Target, a CipC-like antibiotic response protein from leotiomyceta: MFGWDDAQQSHQEVYGQGGYDNQAKFSHELIGGAAAFEGMKLFEDRQRSEGKPVSHQFAKELLAGFVGGEVDKLAETKGMDAWDAEQAKRKGKQQAENMYDQHYDGMDQYNPNQRDQPNFNY

Starting nanobody, numbered sequentially along its chain: QVQLAESGGGLVQPGGSLRLSCSASGGFEGIFLIGWYRQAPGKQRELVASIFLLLPGPTNYADSVKGRFTISRDNVEKRVYLEMNNLKPEDTAVYYCNALKGALQYWGQGTQVTVSS

Predicted starting complex, target first:
């Protein structure tokens, strides 16, 4: 099961300076993990700006939308076909859900006023 | 780039109804969430309702409009609607359509809704 450390590593490999050489094969887990990290950041930025609680179900659907959009952007940049992009989306959404569950364990709903956002700095 | 167009605003008596419509240039391709926000004079813009555009996606409503407002999507006309029933003077505001496409957020120009005797 992939979590926060895996997503951070994938994000650094895909987006970081001196980044991954195009000679190597991108895996669905690599693309998915990078997208999960970035998608989580987008989700947190938006939801903490709004400042209101929402259900876990709504939060996860919104998070999945951001992750899917980020995979689409990466797929276009890396020349992935539609099937490869869809597989990366499935992996990224699952990883983002795992990351969400790890950070918000024990809460009845997403509530930005009761728990600090994850640390996105590395 | 996405250009959003709102319509359906106007002047209505308390207890009346209006239907707002939102469309996007080029349709809703890549847009995964549409929301309606409103801003009354001197107040901050607030979320009224939102709907996910893939599958029968969940909706979300501000507490002040639950039971009175309904957000929906028409897949044939490629529009998102806000049905506003039992309107009250406190619903008076400029209503904005908002769309999320990937990491980008788009706003319409707004449509005025005025609820007055």
């Amino acid at each position: 099961m992939f979590g926060w450390d895996d997503a951070q590593q994938s994000h650094q490999e895909v987006y970081g300076q001196g980044g991954y050489d195009n000679q190597a094969k991108f895996s669905h887990e690599l693309i998915g993990g990078a997208a999960a990290f970035e998608g989580m950041k987008l989700f947190e930025d938006r939801q903490r700006s709004e400042g209101k609680p929402v259900s876990h179900q709504f939060a996860k659907e919104l998070l999945a939308g951001f992750v899917g959009g980020e995979v689409d952007k990466l797929a276009e940049t890396k020349g992935m076909d539609a099937w490869d992009a869809e597989q990366a989306k499935r992996k990224g959404k699952q990883q983002a859900e795992n990351m969400y569950d790890q950070h918000y364990d024990g809460m009845d709903q997403y509530n930005p006023n009761q728990r600090d956002q994850p640390n996105f700095n590395y | 780039q996405v250009q959003l167009a709102e319509s359906g605003g106007g002047l209505v008596q308390p207890g009346g109804s209006l239907r707002l419509s939102c469309s996007a240039s080029g349709g809703f391709e890549g847009i995964f969430l549409i929301g309606w926000y409103r801003q009354a004079p001197g107040k901050q813009r607030e979320l009224v309702a939102s709907i996910f555009l893939l599958l029968p996606g969940p909706t979300n409503y501000a507490d002040s409009v639950k039971g009175r407002f309904t957000i929906s999507r028409d897949n044939v006309e490629k529009r998102v609607y806000l049905e506003m029933n039992n309107l009250k003077p406190e619903d008076t505001a400029v209503y904005y359509c908002n769309a999320l496409k990937g990491a980008l957020q788009y706003w319409g120009q707004g449509t005025q809704v005025t609820v007055s005797s």

All structures and binding effects here are model predictions, so experiments might show something different.

## Step 1: L33I

Problem: Is L33I predicted to improve the binder's affinity for the target?

Solution: No, predicted affinity drops. Leu33, in CDR1, only grazes the target's Arg46 and Leu62, and with isoleucine the complex cannot be placed reliably. Branching next to the backbone may fit poorly here, though such light contacts do not explain the loss.

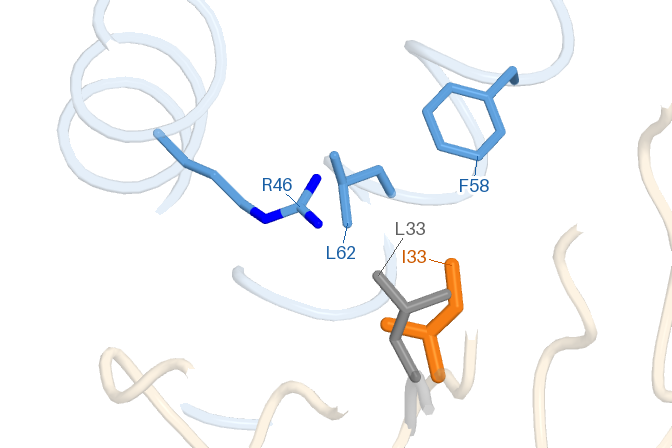
L33I beside target Arg46, Phe58 and Leu62, with the old side chain gray, the new one orange and target residues blue. Here and below, any dashes link polar atoms that lie close in one sampled model; a bond that most other predictions lack is treated as absent in the text.

## Step 2: F52Y

Problem: Is the F52Y variant predicted to improve on the working design?

Solution: No, it is a step backward. Phe52, in CDR2, rests against target Phe58, Glu61 and Leu62. The tyrosine variant's pose is uncertain, but an added hydroxyl may be hard to accommodate on this largely greasy patch.

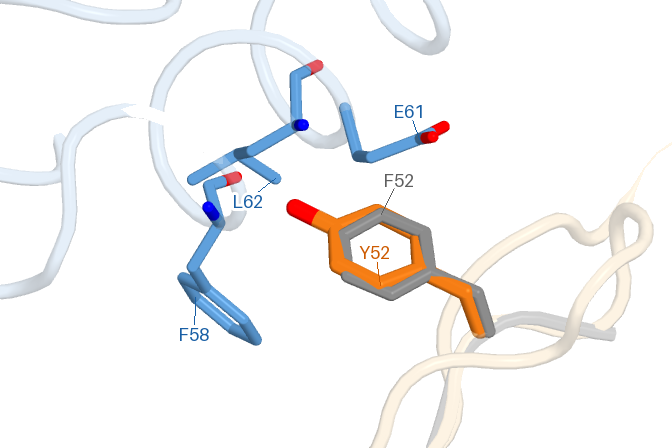
F52Y laid onto the earlier design's pose, with target Phe58, Glu61 and Leu62.

## Step 3: L100W

Problem: Does L100W affect how the binder is predicted to bind?

Solution: It seems to: modelled binding weakens. Leu100, in CDR3, lies against target Arg46 and Phe66. Tryptophan yields no dependable pose, perhaps because its double ring is too large for the space leucine fills.

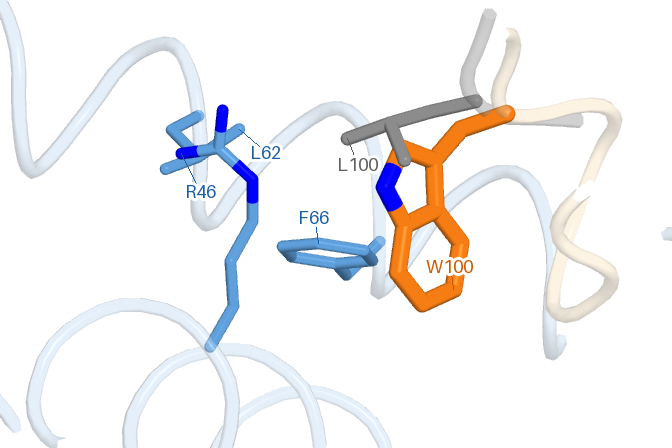
L100W with target Arg46, Leu62 and Phe66.

## Step 4: F32V

Problem: Is the binder expected to bind worse after F32V than the working design does?

Solution: Yes, it is expected to bind worse. Phe32, in CDR1, covers target Leu62, Gly65 and Phe66, where the glycine leaves room for a flat ring to approach the helix. Valine probably cannot span that surface, and its pose is unresolved.

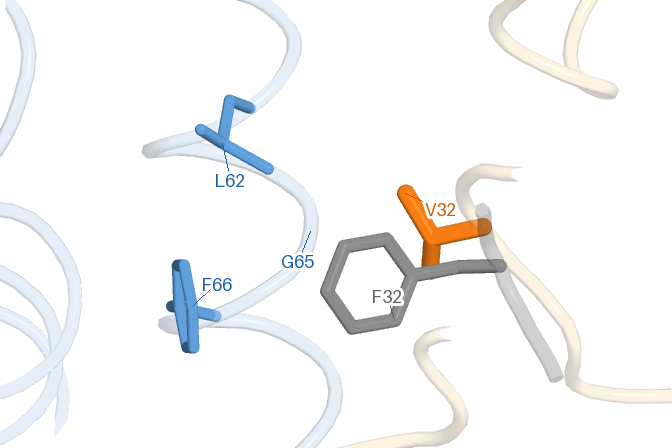
F32V with target Leu62, Gly65 and Phe66.

## Step 5: F52K

Problem: Statement: F52K would impair predicted recognition of the target. True?

Solution: True, predicted recognition is impaired. Lysine might in principle pair with target Glu61, but no trustworthy pose emerges to show it. The binder's Phe52 also touches target Phe58 and Leu62, which are likely poor neighbours for a charge.

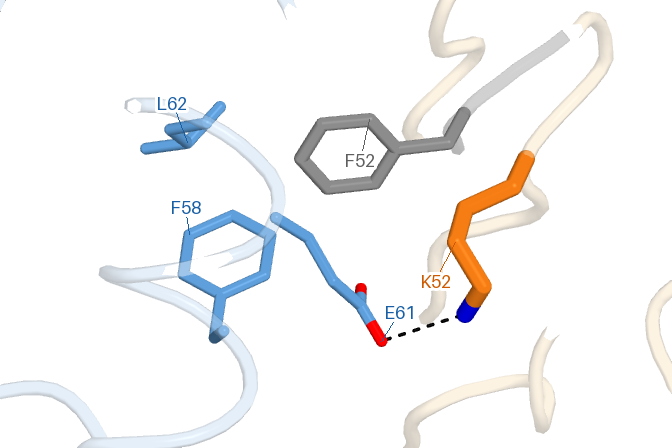
F52K with target Phe58, Glu61 and Leu62.

## Step 6: S50I

Problem: Does S50I confer improved recognition in the model?

Solution: No, modelled recognition worsens. Ser50, in CDR2, just brushes target Phe58. Isoleucine might seem a natural partner for that ring, yet the variant has no reliable placement. There may be room only for a small side chain.

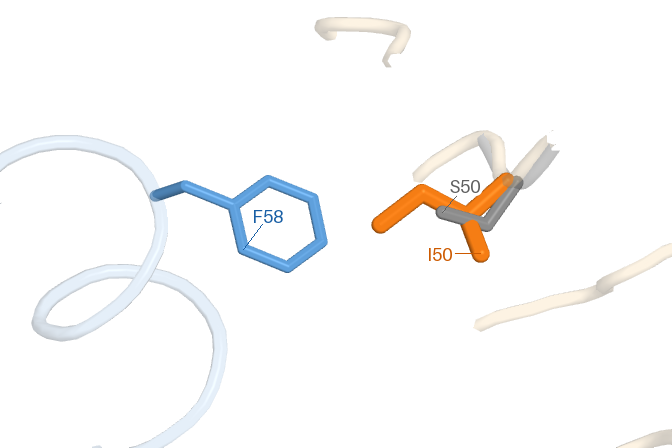
S50I laid onto the earlier design's pose, with target Phe58.

## Step 7: F32W

Problem: Does F32W raise the binder's computed affinity?

Solution: No, computed affinity falls. Tryptophan keeps an aromatic ring, but the model cannot say how the variant meets target Leu62, Gly65 and Phe66. Since smaller and larger replacements both lose, the binder's Phe32 appears well matched to this surface.

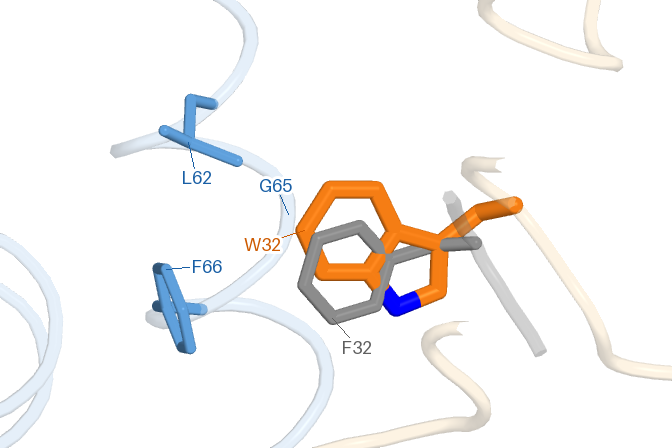
F32W with target Leu62, Gly65 and Phe66.

## Step 8: F52L

Problem: Is the F52L variant predicted to be an improvement on the working design?

Solution: Yes, a large one. Leu52 meets the same target residues as phenylalanine, Phe58, Glu61 and Leu62, so the contacts alone do not explain the gain. Taken with the tyrosine and lysine results, it suggests that a compact, nonpolar side chain sits best here. F52L joins the working design.

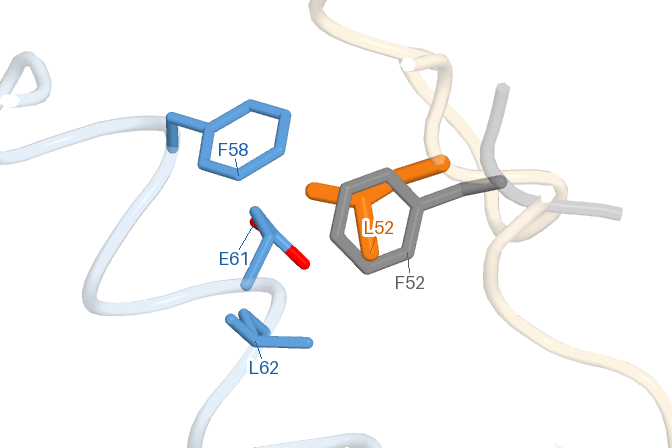
F52L with target Phe58, Glu61 and Leu62.

## Step 9: N98Y

Problem: Does N98Y affect modelled binding to the target?

Solution: It seems to: modelled binding weakens sharply. Asn98, at the base of CDR3, has only a glancing contact with target Arg46. The tyrosine variant settles into no convincing pose, possibly because its ring crowds the space around the arginine.

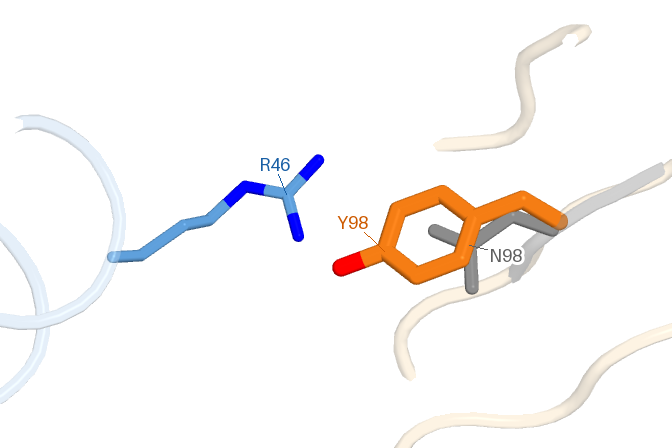
N98Y laid onto the earlier design's pose, with target Arg46.

## Step 10: L33Y

Problem: Is the binder predicted to bind worse after L33Y?

Solution: No, it is predicted to bind better. In the working design, Leu33 now leans on target Phe58 and Leu62. Tyr33 keeps those contacts, lies against target Arg46 and hydrogen-bonds to it. The binder's Asn98 also gains a hydrogen bond to Arg46, while its Ala103 loses its packing with target Leu42. Tyrosine's ring and hydroxyl plausibly suit this border between greasy and charged surfaces, and isoleucine offers neither. L33Y is kept.

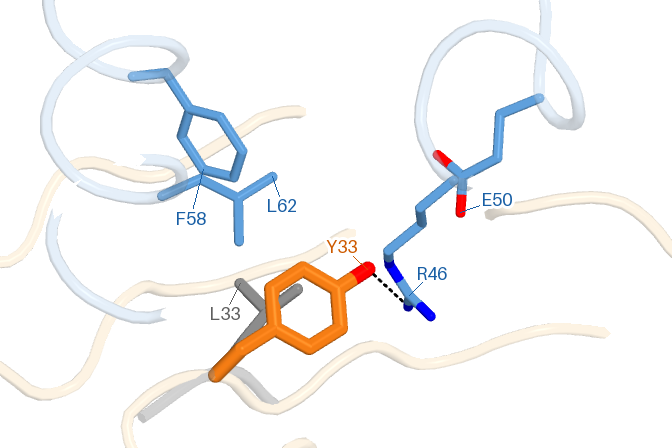
L33Y with target Arg46, Glu50, Phe58 and Leu62.

## Step 11: A103T

Problem: Statement: A103T would impair computed recognition of the target. True?

Solution: Not true; computed recognition improves. Ala103, in CDR3, hardly reaches target Leu42 and Glu70. Thr103 fits snugly against both and against target Gly69. Its modest extra bulk probably fills a gap, with a methyl suited to nonpolar neighbours and a hydroxyl tolerant of polar ones. A103T is carried forward.

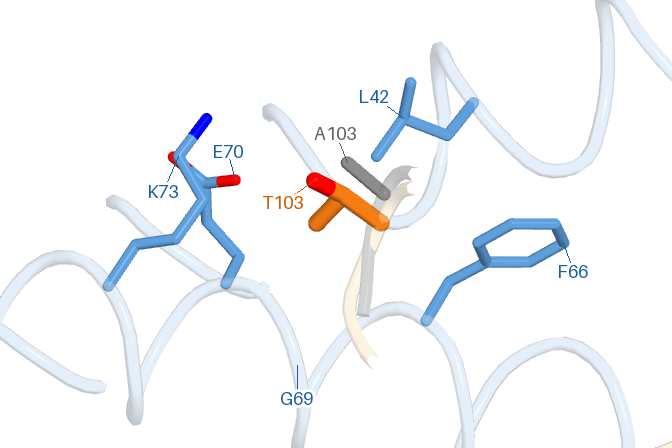
A103T with target Leu42, Phe66, Gly69, Glu70 and Lys73.

## Step 12: Q105E

Problem: Does Q105E confer improved recognition in the prediction?

Solution: No; predicted recognition is essentially unaffected. Gln105, in CDR3, hydrogen-bonds to target Arg46, and Glu105 makes a salt bridge instead. Elsewhere, the binder's Pro56 loses contact with target Glu61. The charge pairing may only just repay the cost of drawing a carboxylate out of water. The working design keeps Gln105.

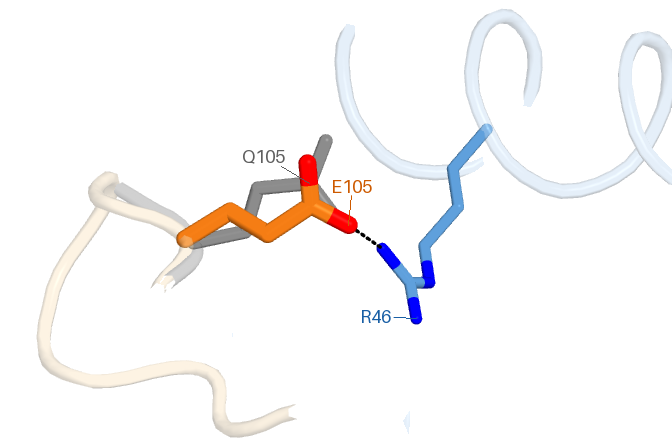
Q105E with target Arg46.

## Step 13: P56S

Problem: Does P56S improve the binder's expected affinity?

Solution: No, expected affinity is about steady. Pro56, in CDR2, rests on target Glu61, whereas Ser56 makes no lasting contact with the target. The proline's contact therefore seems to contribute little, and the working design stays as it is.

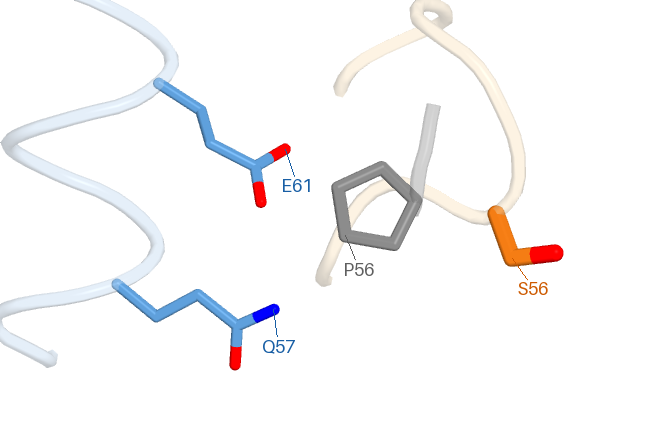
P56S with target Gln57 and Glu61.

## Step 14: L100D

Problem: Is the L100D variant predicted to improve on the working design?

Solution: No, it is a long step backward. Leu100 nestles against target Arg46 and Phe66. Asp100 forms a salt bridge with the arginine and still touches the ring, but the binder's Gln105 loses its hydrogen bond to Arg46, and its Thr103 slips off target Gly69. A charge beside Phe66 is probably costly and may compete for the arginine. With tryptophan also losing, this site seems to favor a medium-sized nonpolar residue.

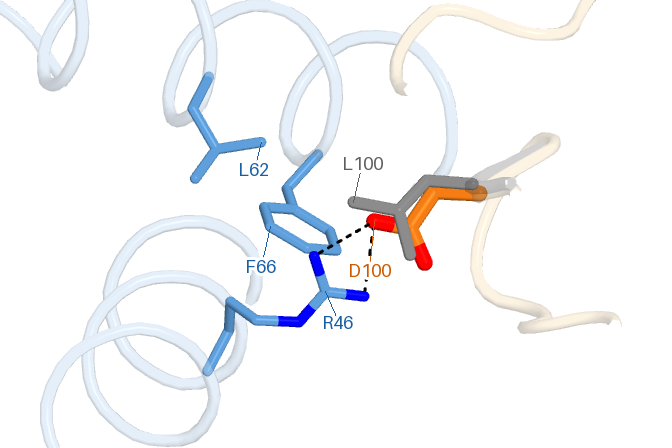
L100D with target Arg46, Leu62 and Phe66.

## Step 15: S50L

Problem: Does S50L affect how the binder is computed to bind?

Solution: It seems to: computed binding weakens greatly. Serine's faint contact with target Phe58 gives way to a complex that cannot be positioned with any certainty. Leucine and isoleucine branch differently and both lose, which points to bulk as the likely trouble.

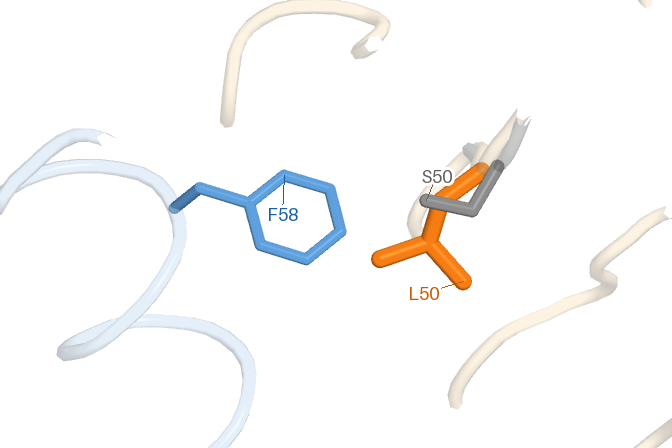
S50L laid onto the earlier design's pose, with target Phe58.

## Step 16: L54T, P56S and P58L

Problem: Is the binder predicted to bind worse after L54T, P56S and P58L together?

Solution: No, it is predicted to bind better. All these changes lie in CDR2. Leu54 has no stable target contact, while Thr54 hydrogen-bonds to target Glu61. Ser56 replaces proline's packing with another hydrogen bond to that glutamate. The binder's Leu58 keeps Pro58's contacts with target Gln57 and Phe58 but leaves Glu61, and its Leu52 loses contact with target Leu62.

Removing the prolines may let the loop turn its hydroxyls toward the carboxylate. P56S alone made little difference and the others are untested singly, so the credit belongs to the set, which is kept.

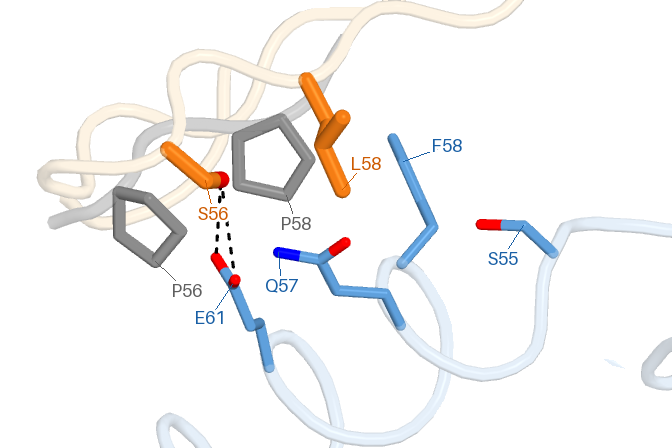
P58L and P56S with target Ser55, Gln57, Phe58 and Glu61.

## What the target wants

The best design carries L33Y, F52L, L54T, P56S, P58L and A103T. It is predicted to bind far better than the starting nanobody, and its interface is modelled with confidence.

Its sequence: QVQLAESGGGLVQPGGSLRLSCSASGGFEGIFYIGWYRQAPGKQRELVASILLTLSGLTNYADSVKGRFTISRDNVEKRVYLEMNNLKPEDTAVYYCNALKGTLQYWGQGTQVTVSS

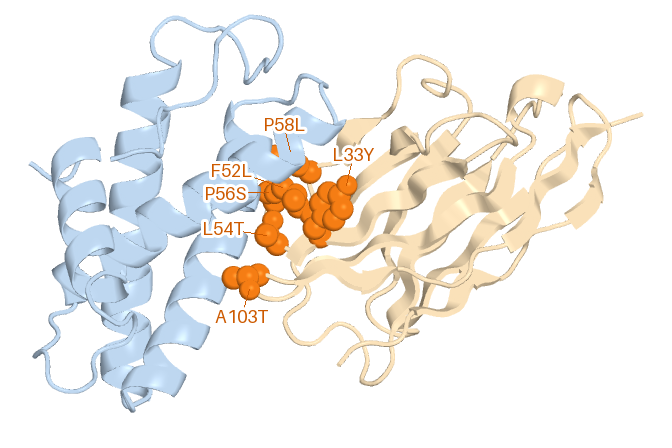
The whole final complex, with the target pale blue, the binder pale orange and side chains that differ from the start as orange spheres.

The predictions favor well-sized nonpolar side chains over the target's helical patch of Phe58, Leu62, Gly65 and Phe66. On the binder, that means phenylalanine at 32 and leucine at 52 and 100, with Leu58 and framework Asn60 also meeting the target's Phe58. A small threonine at binder position 103 suits the neighbouring target surface of Leu42, Gly69, Glu70 and Lys73.

Around the target's charges, the predictions favor neutral hydrogen-bonding groups. The binder's Tyr33 links the greasy patch to target Arg46, which also bonds to binder Asn98, Gln105 and framework Tyr37. Tyr37 reaches target Glu50 as well. Binder Thr54 and Ser56 engage target Glu61, though their support comes only as a set with Leu58.

On the binder, the predictions argue against added bulk at 50, 98 and 100, valine or tryptophan at 32, isoleucine at 33, and tyrosine or lysine at 52. A salt bridge to target Arg46 is no guarantee of better predicted binding: it brings no clear gain at 105 and comes with a large loss at 100.